The surface that the binder covered on the bacterial [ribosomal protein bS18]-alanine N-acetyltransferase was built from beta strands, with loops and helices at its margins. It mixed acidic side chains with aromatic and basic ones. The binder was a 67-residue miniprotein with two helices. Every structure and every effect on binding described here was computed, and none was measured.

Target sequence: MTRVASPADLDAIMAVEQASFDTSRQWSRTSWAEEISPADHRLTLVAGEDEVAAVATFHGFDVADLDRIMVTPAARGQGLAVGLLSRGIDWARSRGCHTMMLEVRRDNDPAISLYQRFGFETISQRPNYYGGGVDALVMSVDLPATTTEENHV

Starting binder sequence: MKRLEEMTLEELVEYYREEAARRSAEYLEAVESGRASEEEVERAEEAALMAGFFLRKYQRGLDGGRQ

Predicted starting complex, target first:
Amino acid sequence: MTRVASPADLDAIMAVEQASFDTSRQWSRTSWAEEISPADHRLTLVAGEDEVAAVATFHGFDVADLDRIMVTPAARGQGLAVGLLSRGIDWARSRGCHTMMLEVRRDNDPAISLYQRFGFETISQRPNYYGGGVDALVMSVDLPATTTEENHV
Amino acid sequence: MKRLEEMTLEELVEYYREEAARRSAEYLEAVESGRASEEEVERAEEAALMAGFFLRKYQRGLDGGRQ
Repeated sequence: MTRVASPADLDAIMAVEQASFDTSRQWSRTSWAEEISPADHRLTLVAGEDEVAAVATFHGFDVADLDRIMVTPAARGQGLAVGLLSRGIDWARSRGCHTMMLEVRRDNDPAISLYQRFGFETISQRPNYYGGGVDALVMSVDLPATTTEENHV
Repeated sequence: MKRLEEMTLEELVEYYREEAARRSAEYLEAVESGRASEEEVERAEEAALMAGFFLRKYQRGLDGGRQ
């Protein structure tokens, strides 16, 4: 089940972080504590059956940003990332964002394929963004208004 | 002019460091002057928050070499 993160989820989020990324790429506990504190311009979602197994965080100003999405190795292939991304896109649209953007490792084929299924397209790349000669792809998707309502209220 | 999506990580950090400083100063002036409308203060706050968010995001990218 996908739900909004609360401060009580911090330990679980850190466990997903530690299971998902090499130490050098992990966000700190302080960074995650800040991300899950309430604010109108950001959204952190958690998902899993009995325990949190997936996390995504979004920011929405003029343009929405998918800042991080992670699923534990054991929980991959179960649609958790699809659910997180779908709900994050719905949130961005509800804020009036017309676009969502992200950076992804050029060599992360599974993630790129997921984003392409959601309509993200590569619009640029950033040389050596991840270090070690690994570029980032900058991907973007347009977020049209819902079918029957004006985009802005 | 180079677009943001074409910038390198180092360029983005530099851009947002300057942006965060400018927007924070504008926000403080709006609050402390007492002359800005509530709407103007809110817009200034959001601009400062946005610049701060992107600075932290891209700075984390640079610090990712913390090994």

The binder's N-terminal loop and first helix met the target between Ile123 and Tyr129, while its second helix crossed the target's His59, Phe61, Asp65, Asp67 and Glu103. Each design below made swaps in the binder and was compared with the working design, the best up to that point.

The first design combined E6K, F53N and G64N. In the binder's second helix, Phe53 had rested on the target's His59, Phe61, Asp65 and Asp67, while Gly64 and the loop residue Glu6 had only grazed the target. The predicted effect was negative. Asn53 hydrogen-bonded to His59 but left the other partners, Asn64 reached the target's Arg25, and binder Arg60 lost its salt bridge to Asp67. Removing the ring was a plausible cause, though the swaps were not separated.

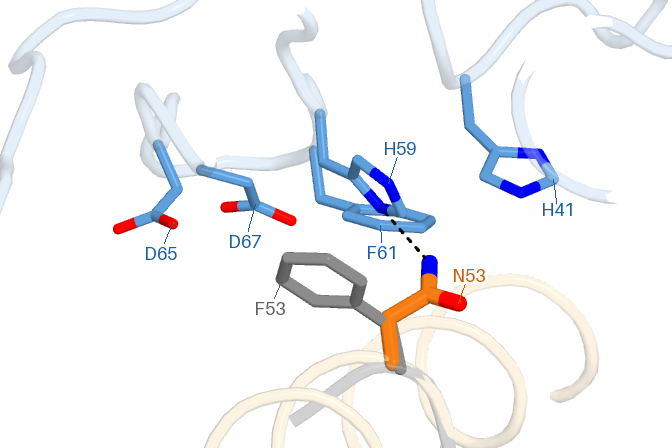
F53N beside the target's His59, Phe61, Asp65 and Asp67, with the old side chain gray, the new one orange and target residues blue. These views use one predicted model apiece and draw its polar contacts as dashes; the description keeps to bonds found in a majority of the models.

E5L changed a loop glutamate that lay against the target's Ile123 and Ser124 and made a backbone hydrogen bond to the latter. By the model, this design was more likely to bind, and it became the working design. Leu5 kept those contacts and added a backbone hydrogen bond to the target's Arg126, while binder Phe53 shifted from the aspartates toward the target's His41 and Arg42. A nonpolar side chain probably suited Ile123 better than a carboxylate did.

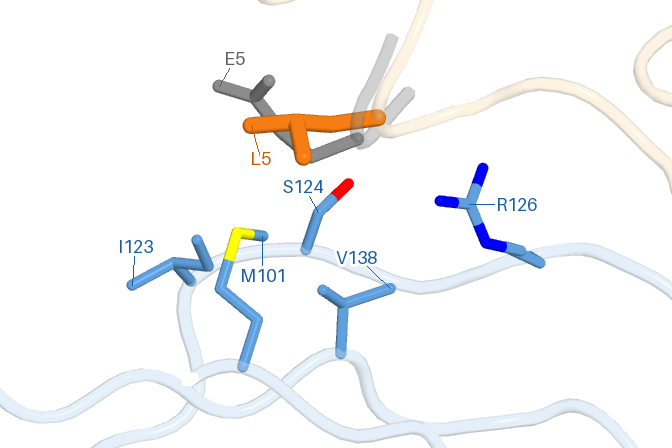
E5L among the target's Met101, Ile123, Ser124, Arg126 and Val138.

K57E reversed the charge of a second-helix lysine that formed salt bridges with the target's Asp65, Asp67 and Glu103. The predicted effect was strongly negative. No reliable bound arrangement emerged, so new contacts could not be read. A glutamate facing that acidic cluster would presumably have been repelled where the lysine had been attracted.

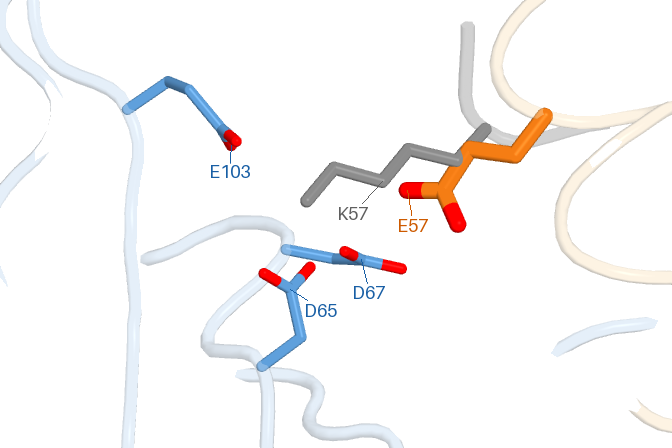
K57E with the target's Asp65, Asp67 and Glu103.

The next design paired L9N with R60Q. Leu9, in the first helix, had lain on the target's Tyr129, and Arg60 had leaned on the target's Trp27 while pairing with Glu35. The model made this design much less likely to bind. Asn9 still touched Tyr129, and Gln60 touched Trp27 and Ser31, but the salt bridge was gone. The lost charge, the more polar partner for Tyr129, or both could have been responsible.

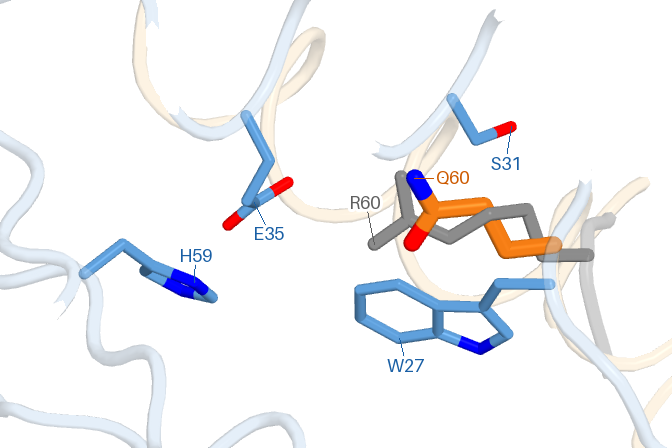
R60Q near the target's Trp27, Ser31, Glu35 and His59.

G52Q and F53Y altered neighbors in the second helix. Gly52 had no lasting contact, while Phe53 now lay against the target's His41, Arg42, His59 and Phe61. The predicted effect was positive, and both swaps entered the working design. Tyr53 still covered His59 and Phe61 and hydrogen-bonded to Asp65 and Asp67. Binder Arg60 traded Glu35 for Asp67, against which Lys57 now merely packed. Tyrosine seemed to suit a site both aromatic and acidic, although Gln52, which stayed clear of the target, may have helped by steadying the helix.

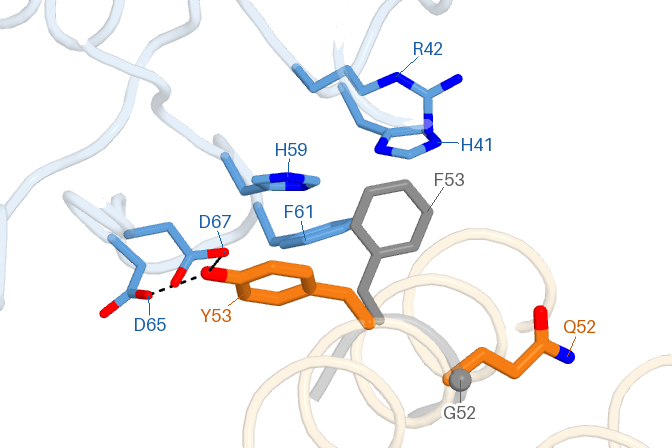
F53Y and G52Q with the target's His41, Arg42, His59, Phe61, Asp65 and Asp67.

A36Y replaced an alanine in the loop between the binder's helices, out of steady contact with the target. The predicted effect was neutral, and the swap was not kept. Tyr36 found no partner either, which probably explained why its bulk mattered so little.

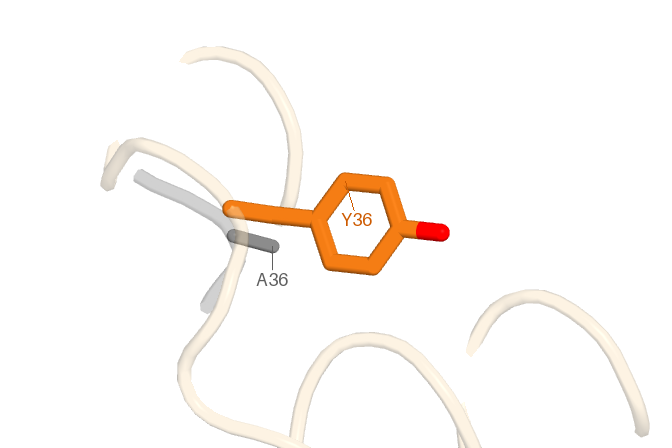
A36Y, with no target residue near enough to be drawn.

E38P, E42R and M50N all fell in the second helix. Neither glutamate had held the target, whereas Met50 had rested on its Phe61. This design was more likely to bind, by the model, and became the working design. Asn50 stayed on Phe61 and added a hydrogen bond to His59. Binder Arg56 settled against the target's Glu34, and Tyr53 left Phe61. The new bond may have helped, but so might the binder's Pro38 and Arg42, which made no steady contact yet could have affected the helix or the overall charge.

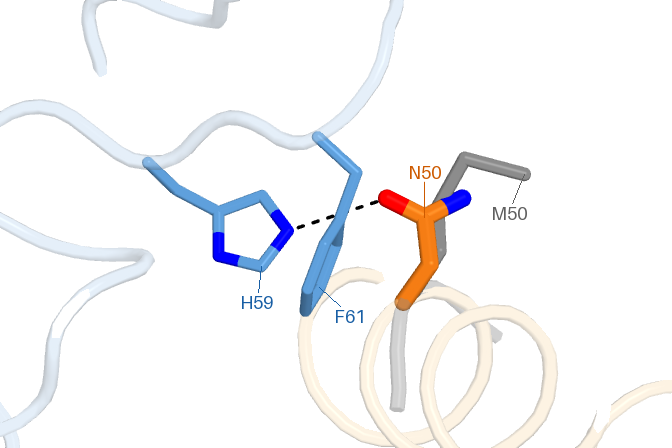
M50N beside the target's His59 and Phe61.

L5Q, L12F and Y58K came next. Leu5 had lain along the target's Ile123 and Ser124, Leu12 had touched its Arg126, and Tyr58 had packed on its Tyr129 while hydrogen-bonding to Glu103. The predicted effect was severely negative, and the model could not place the binder with confidence. Losing nonpolar contact at position 5, crowding at 12 and losing the ring at 58 were all possible causes.

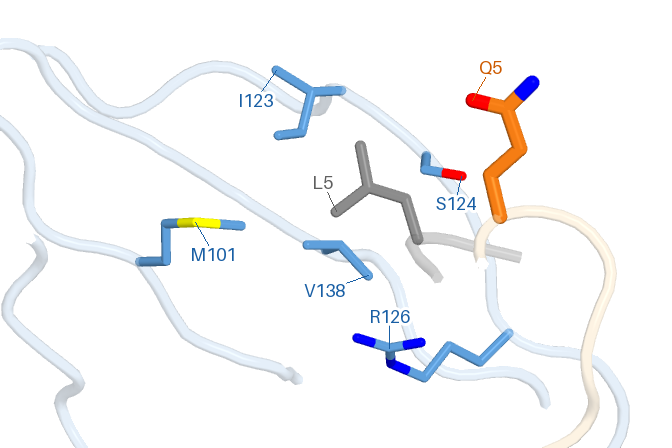
L5Q, with the variant laid onto the earlier design's pose, near the target's Ile123, Ser124 and Arg126.

Another design joined E6W, N50I and Y53Q. Glu6 had skimmed the target from Ser124 to Pro127, Asn50 had bonded to its His59, and Tyr53 to its Asp65 and Asp67. By the model, binding became far less likely. Trp6 packed on Ser124 and Gln125, and Ile50 kept Phe61 without the His59 bond. Gln53 turned from the aspartates to bond with the target's His41, and binder Arg60 lost Asp67. The added packing apparently could not offset the broken polar network.

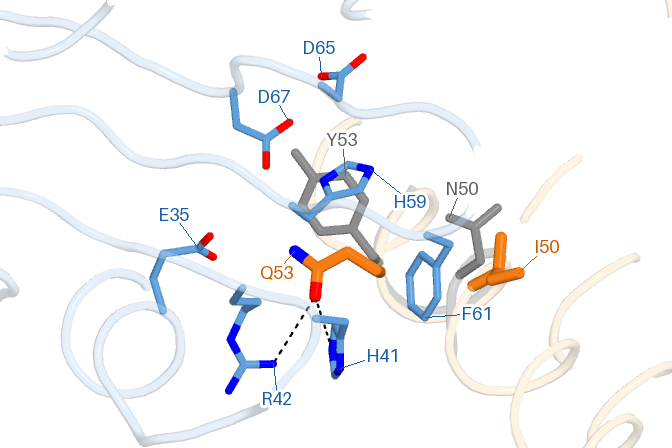
Y53Q and N50I with the target's His41, Arg42, His59, Phe61, Asp65 and Asp67.

L9K changed only the leucine lying on the target's Tyr129. Its predicted effect was negative. Lys9 still packed there and even hydrogen-bonded to the tyrosine's backbone. Together with the earlier asparagine, this suggested that the ring was better matched by a nonpolar neighbor.

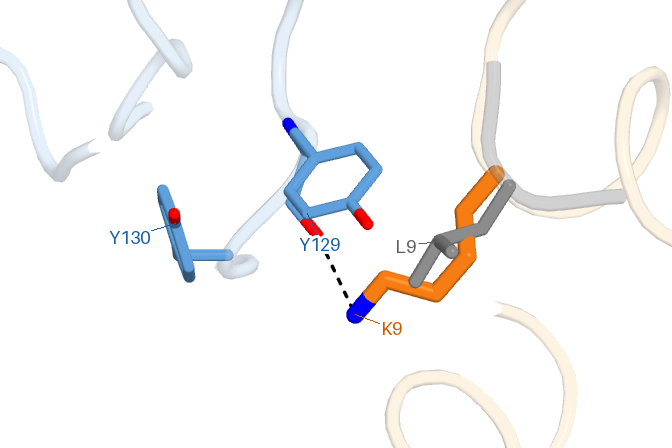
L9K next to the target's Tyr129 and Tyr130.

Y53I, also made alone, replaced the tyrosine that covered the target's His59 and bonded to Asp65 and Asp67. The design was less likely to bind, by the model. Ile53 packed on the target's His41, His59 and Phe61 but had no hydroxyl for the aspartates. Binder Lys57 regained a salt bridge to Asp67, yet Arg60 lost its own and Asn50 let go of His59. Nonpolar bulk alone did not appear to replace the tyrosine.

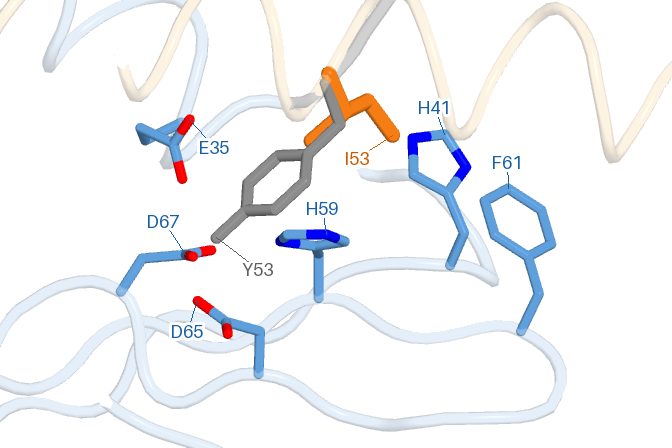
Y53I among the target's His41, His59, Phe61, Asp65 and Asp67.

A21E, E46D and Y53G were made together. Ala21, in the first helix, had no steady contact, Glu46 touched the target's Phe61, and Tyr53 spanned His59 and the aspartates. The predicted effect was negative. Glu21 remained clear of the target and Asp46 kept Phe61, but Gly53 scarcely reached His59, and the Asn50 bond and the Arg60 bridge to Asp67 disappeared. The missing tyrosine was the likeliest cause, given the isoleucine result.

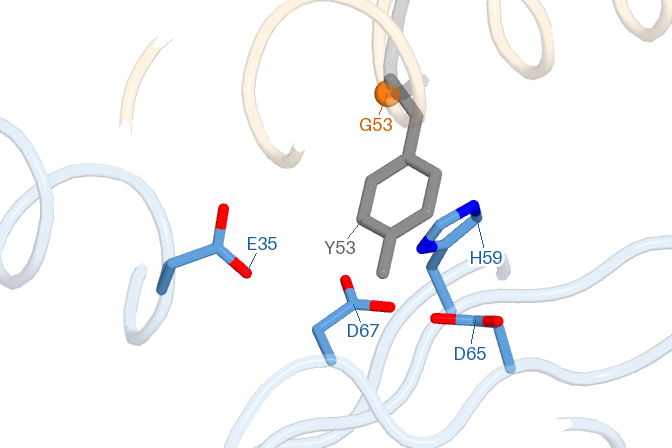
Y53G with the target's Glu35, His59, Asp65 and Asp67.

E46P and F54L changed second-helix residues that packed on the target's Phe61 and Asp65, respectively. The model rated this design less likely to bind. Pro46 only brushed Phe61 and Leu54 had no steady partner. Binder Tyr53 regained Phe61, but Asn50 lost its hydrogen bond. Thinner packing could have accounted for the result, as could a proline distorting the helix.

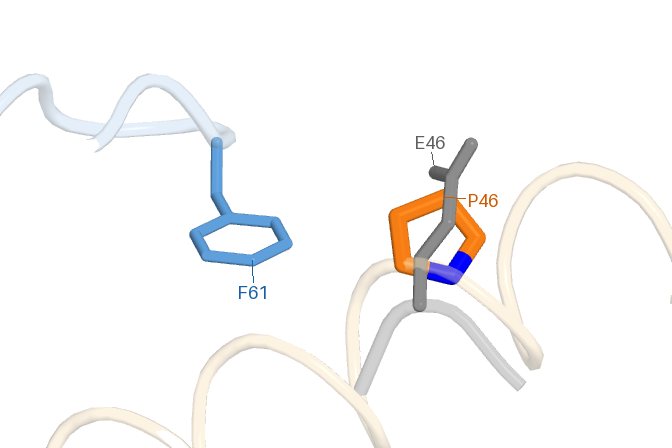
E46P beside the target's Phe61.

R3H was paired with R60E. Arg3, in the N-terminal loop, had hardly touched the target's Ile123, whereas Arg60 lay on its Trp27 and by now bridged both Glu35 and Asp67. The predicted effect was negative. His3 made no lasting contact, Glu60 held only a hydrogen bond to the target's Ser31, and Asn50 again lost His59. Placing an acid near the target's own acids was the more probable cause.

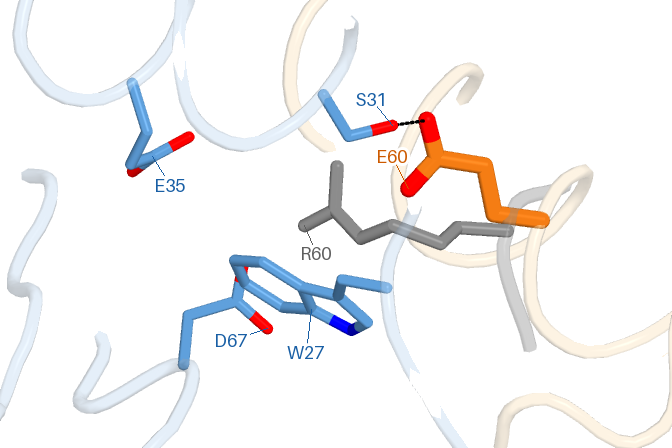
R60E with the target's Trp27, Ser31, Glu35 and Asp67.

L4Y, L5F and K57R each enlarged an interface residue. The backbones of Leu4 and Leu5 had bonded to the target's Arg126, Leu5 had packed on Ile123 and Ser124, and Lys57 had paired with Asp65 and Glu103. By the model, the design was less likely to bind. Tyr4 kept its bond, while Phe5 lost the one to Arg126 but reached the target's Met101 and Val138. Arg57 bridged Asp65, Asp67 and Glu103 and bonded to the target's Tyr129 and Leu66 backbone. These mostly richer contacts did not explain the outcome.

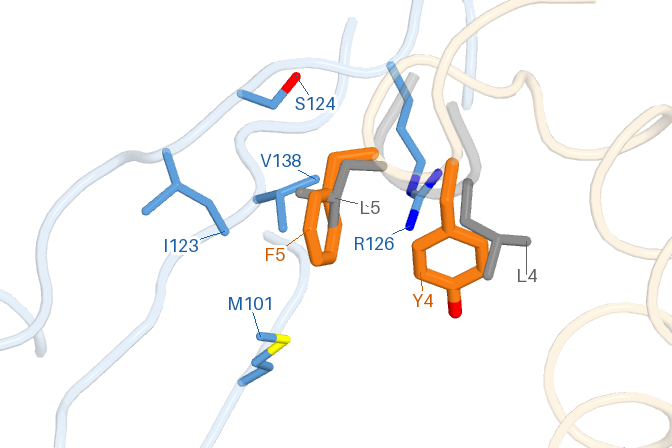
L5F and L4Y near the target's Met101, Ile123, Ser124, Arg126 and Val138.

E46R, Y58F and R60V altered the second helix where it met the target: Glu46 at Phe61, Tyr58 at Glu103 and Tyr129, and Arg60 at Trp27, Glu35 and Asp67. The predicted effect was negative. Each new residue kept its aromatic partner, but Phe58 lost the Glu103 bond, Val60 lost the salt bridges, and Arg46 came close to the target's like-charged Arg95. Binder Met7, Thr8 and Asn50 also gave up contacts. Any of these changes could have contributed.

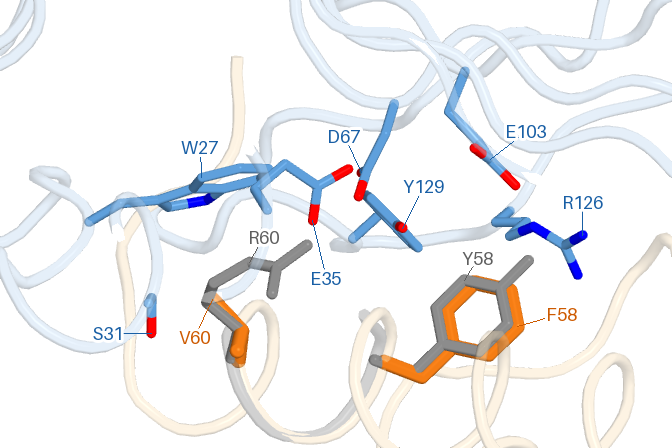
Y58F and R60V with the target's Trp27, Glu35, Asp67, Glu103 and Tyr129.

The best design overall carried E5L, E38P, E42R, M50N, G52Q and F53Y. By the model, it was far more likely to bind than the starting binder, and its interface was predicted with confidence.

Final binder sequence: MKRLLEMTLEELVEYYREEAARRSAEYLEAVESGRASPEEVRRAEEAALNAQYFLRKYQRGLDGGRQ

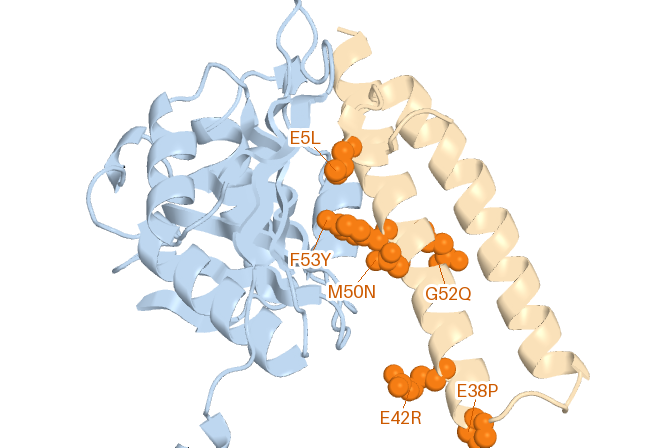
The whole final complex, with the target pale blue, the binder pale orange and side chains that differ from the start as orange spheres.

The predictions favored a binder that answered the target's acids with positive charges and hydrogen-bond donors. Lys57 faced Asp65 and Glu103, while Tyr53 laid a ring on His59 and offered a hydroxyl to Asp65 and Asp67. Arg60 at Trp27, Glu35 and Asp67, Tyr58 at Glu103 and Tyr129, and Asn50 at His59 and Phe61 completed this network, though they were changed only alongside other swaps. At the binder's N-terminal end, the predictions favored leucine at position 5 against the target's Ile123 and at position 9 against its Tyr129, with the loop backbone bonded to Ser124 and Arg126. They argued against an acid at 57, a polar residue at 9 and a nonaromatic residue at 53, and less directly against giving up the positive charge at 60. Larger side chains and extra contacts did not by themselves improve predicted binding.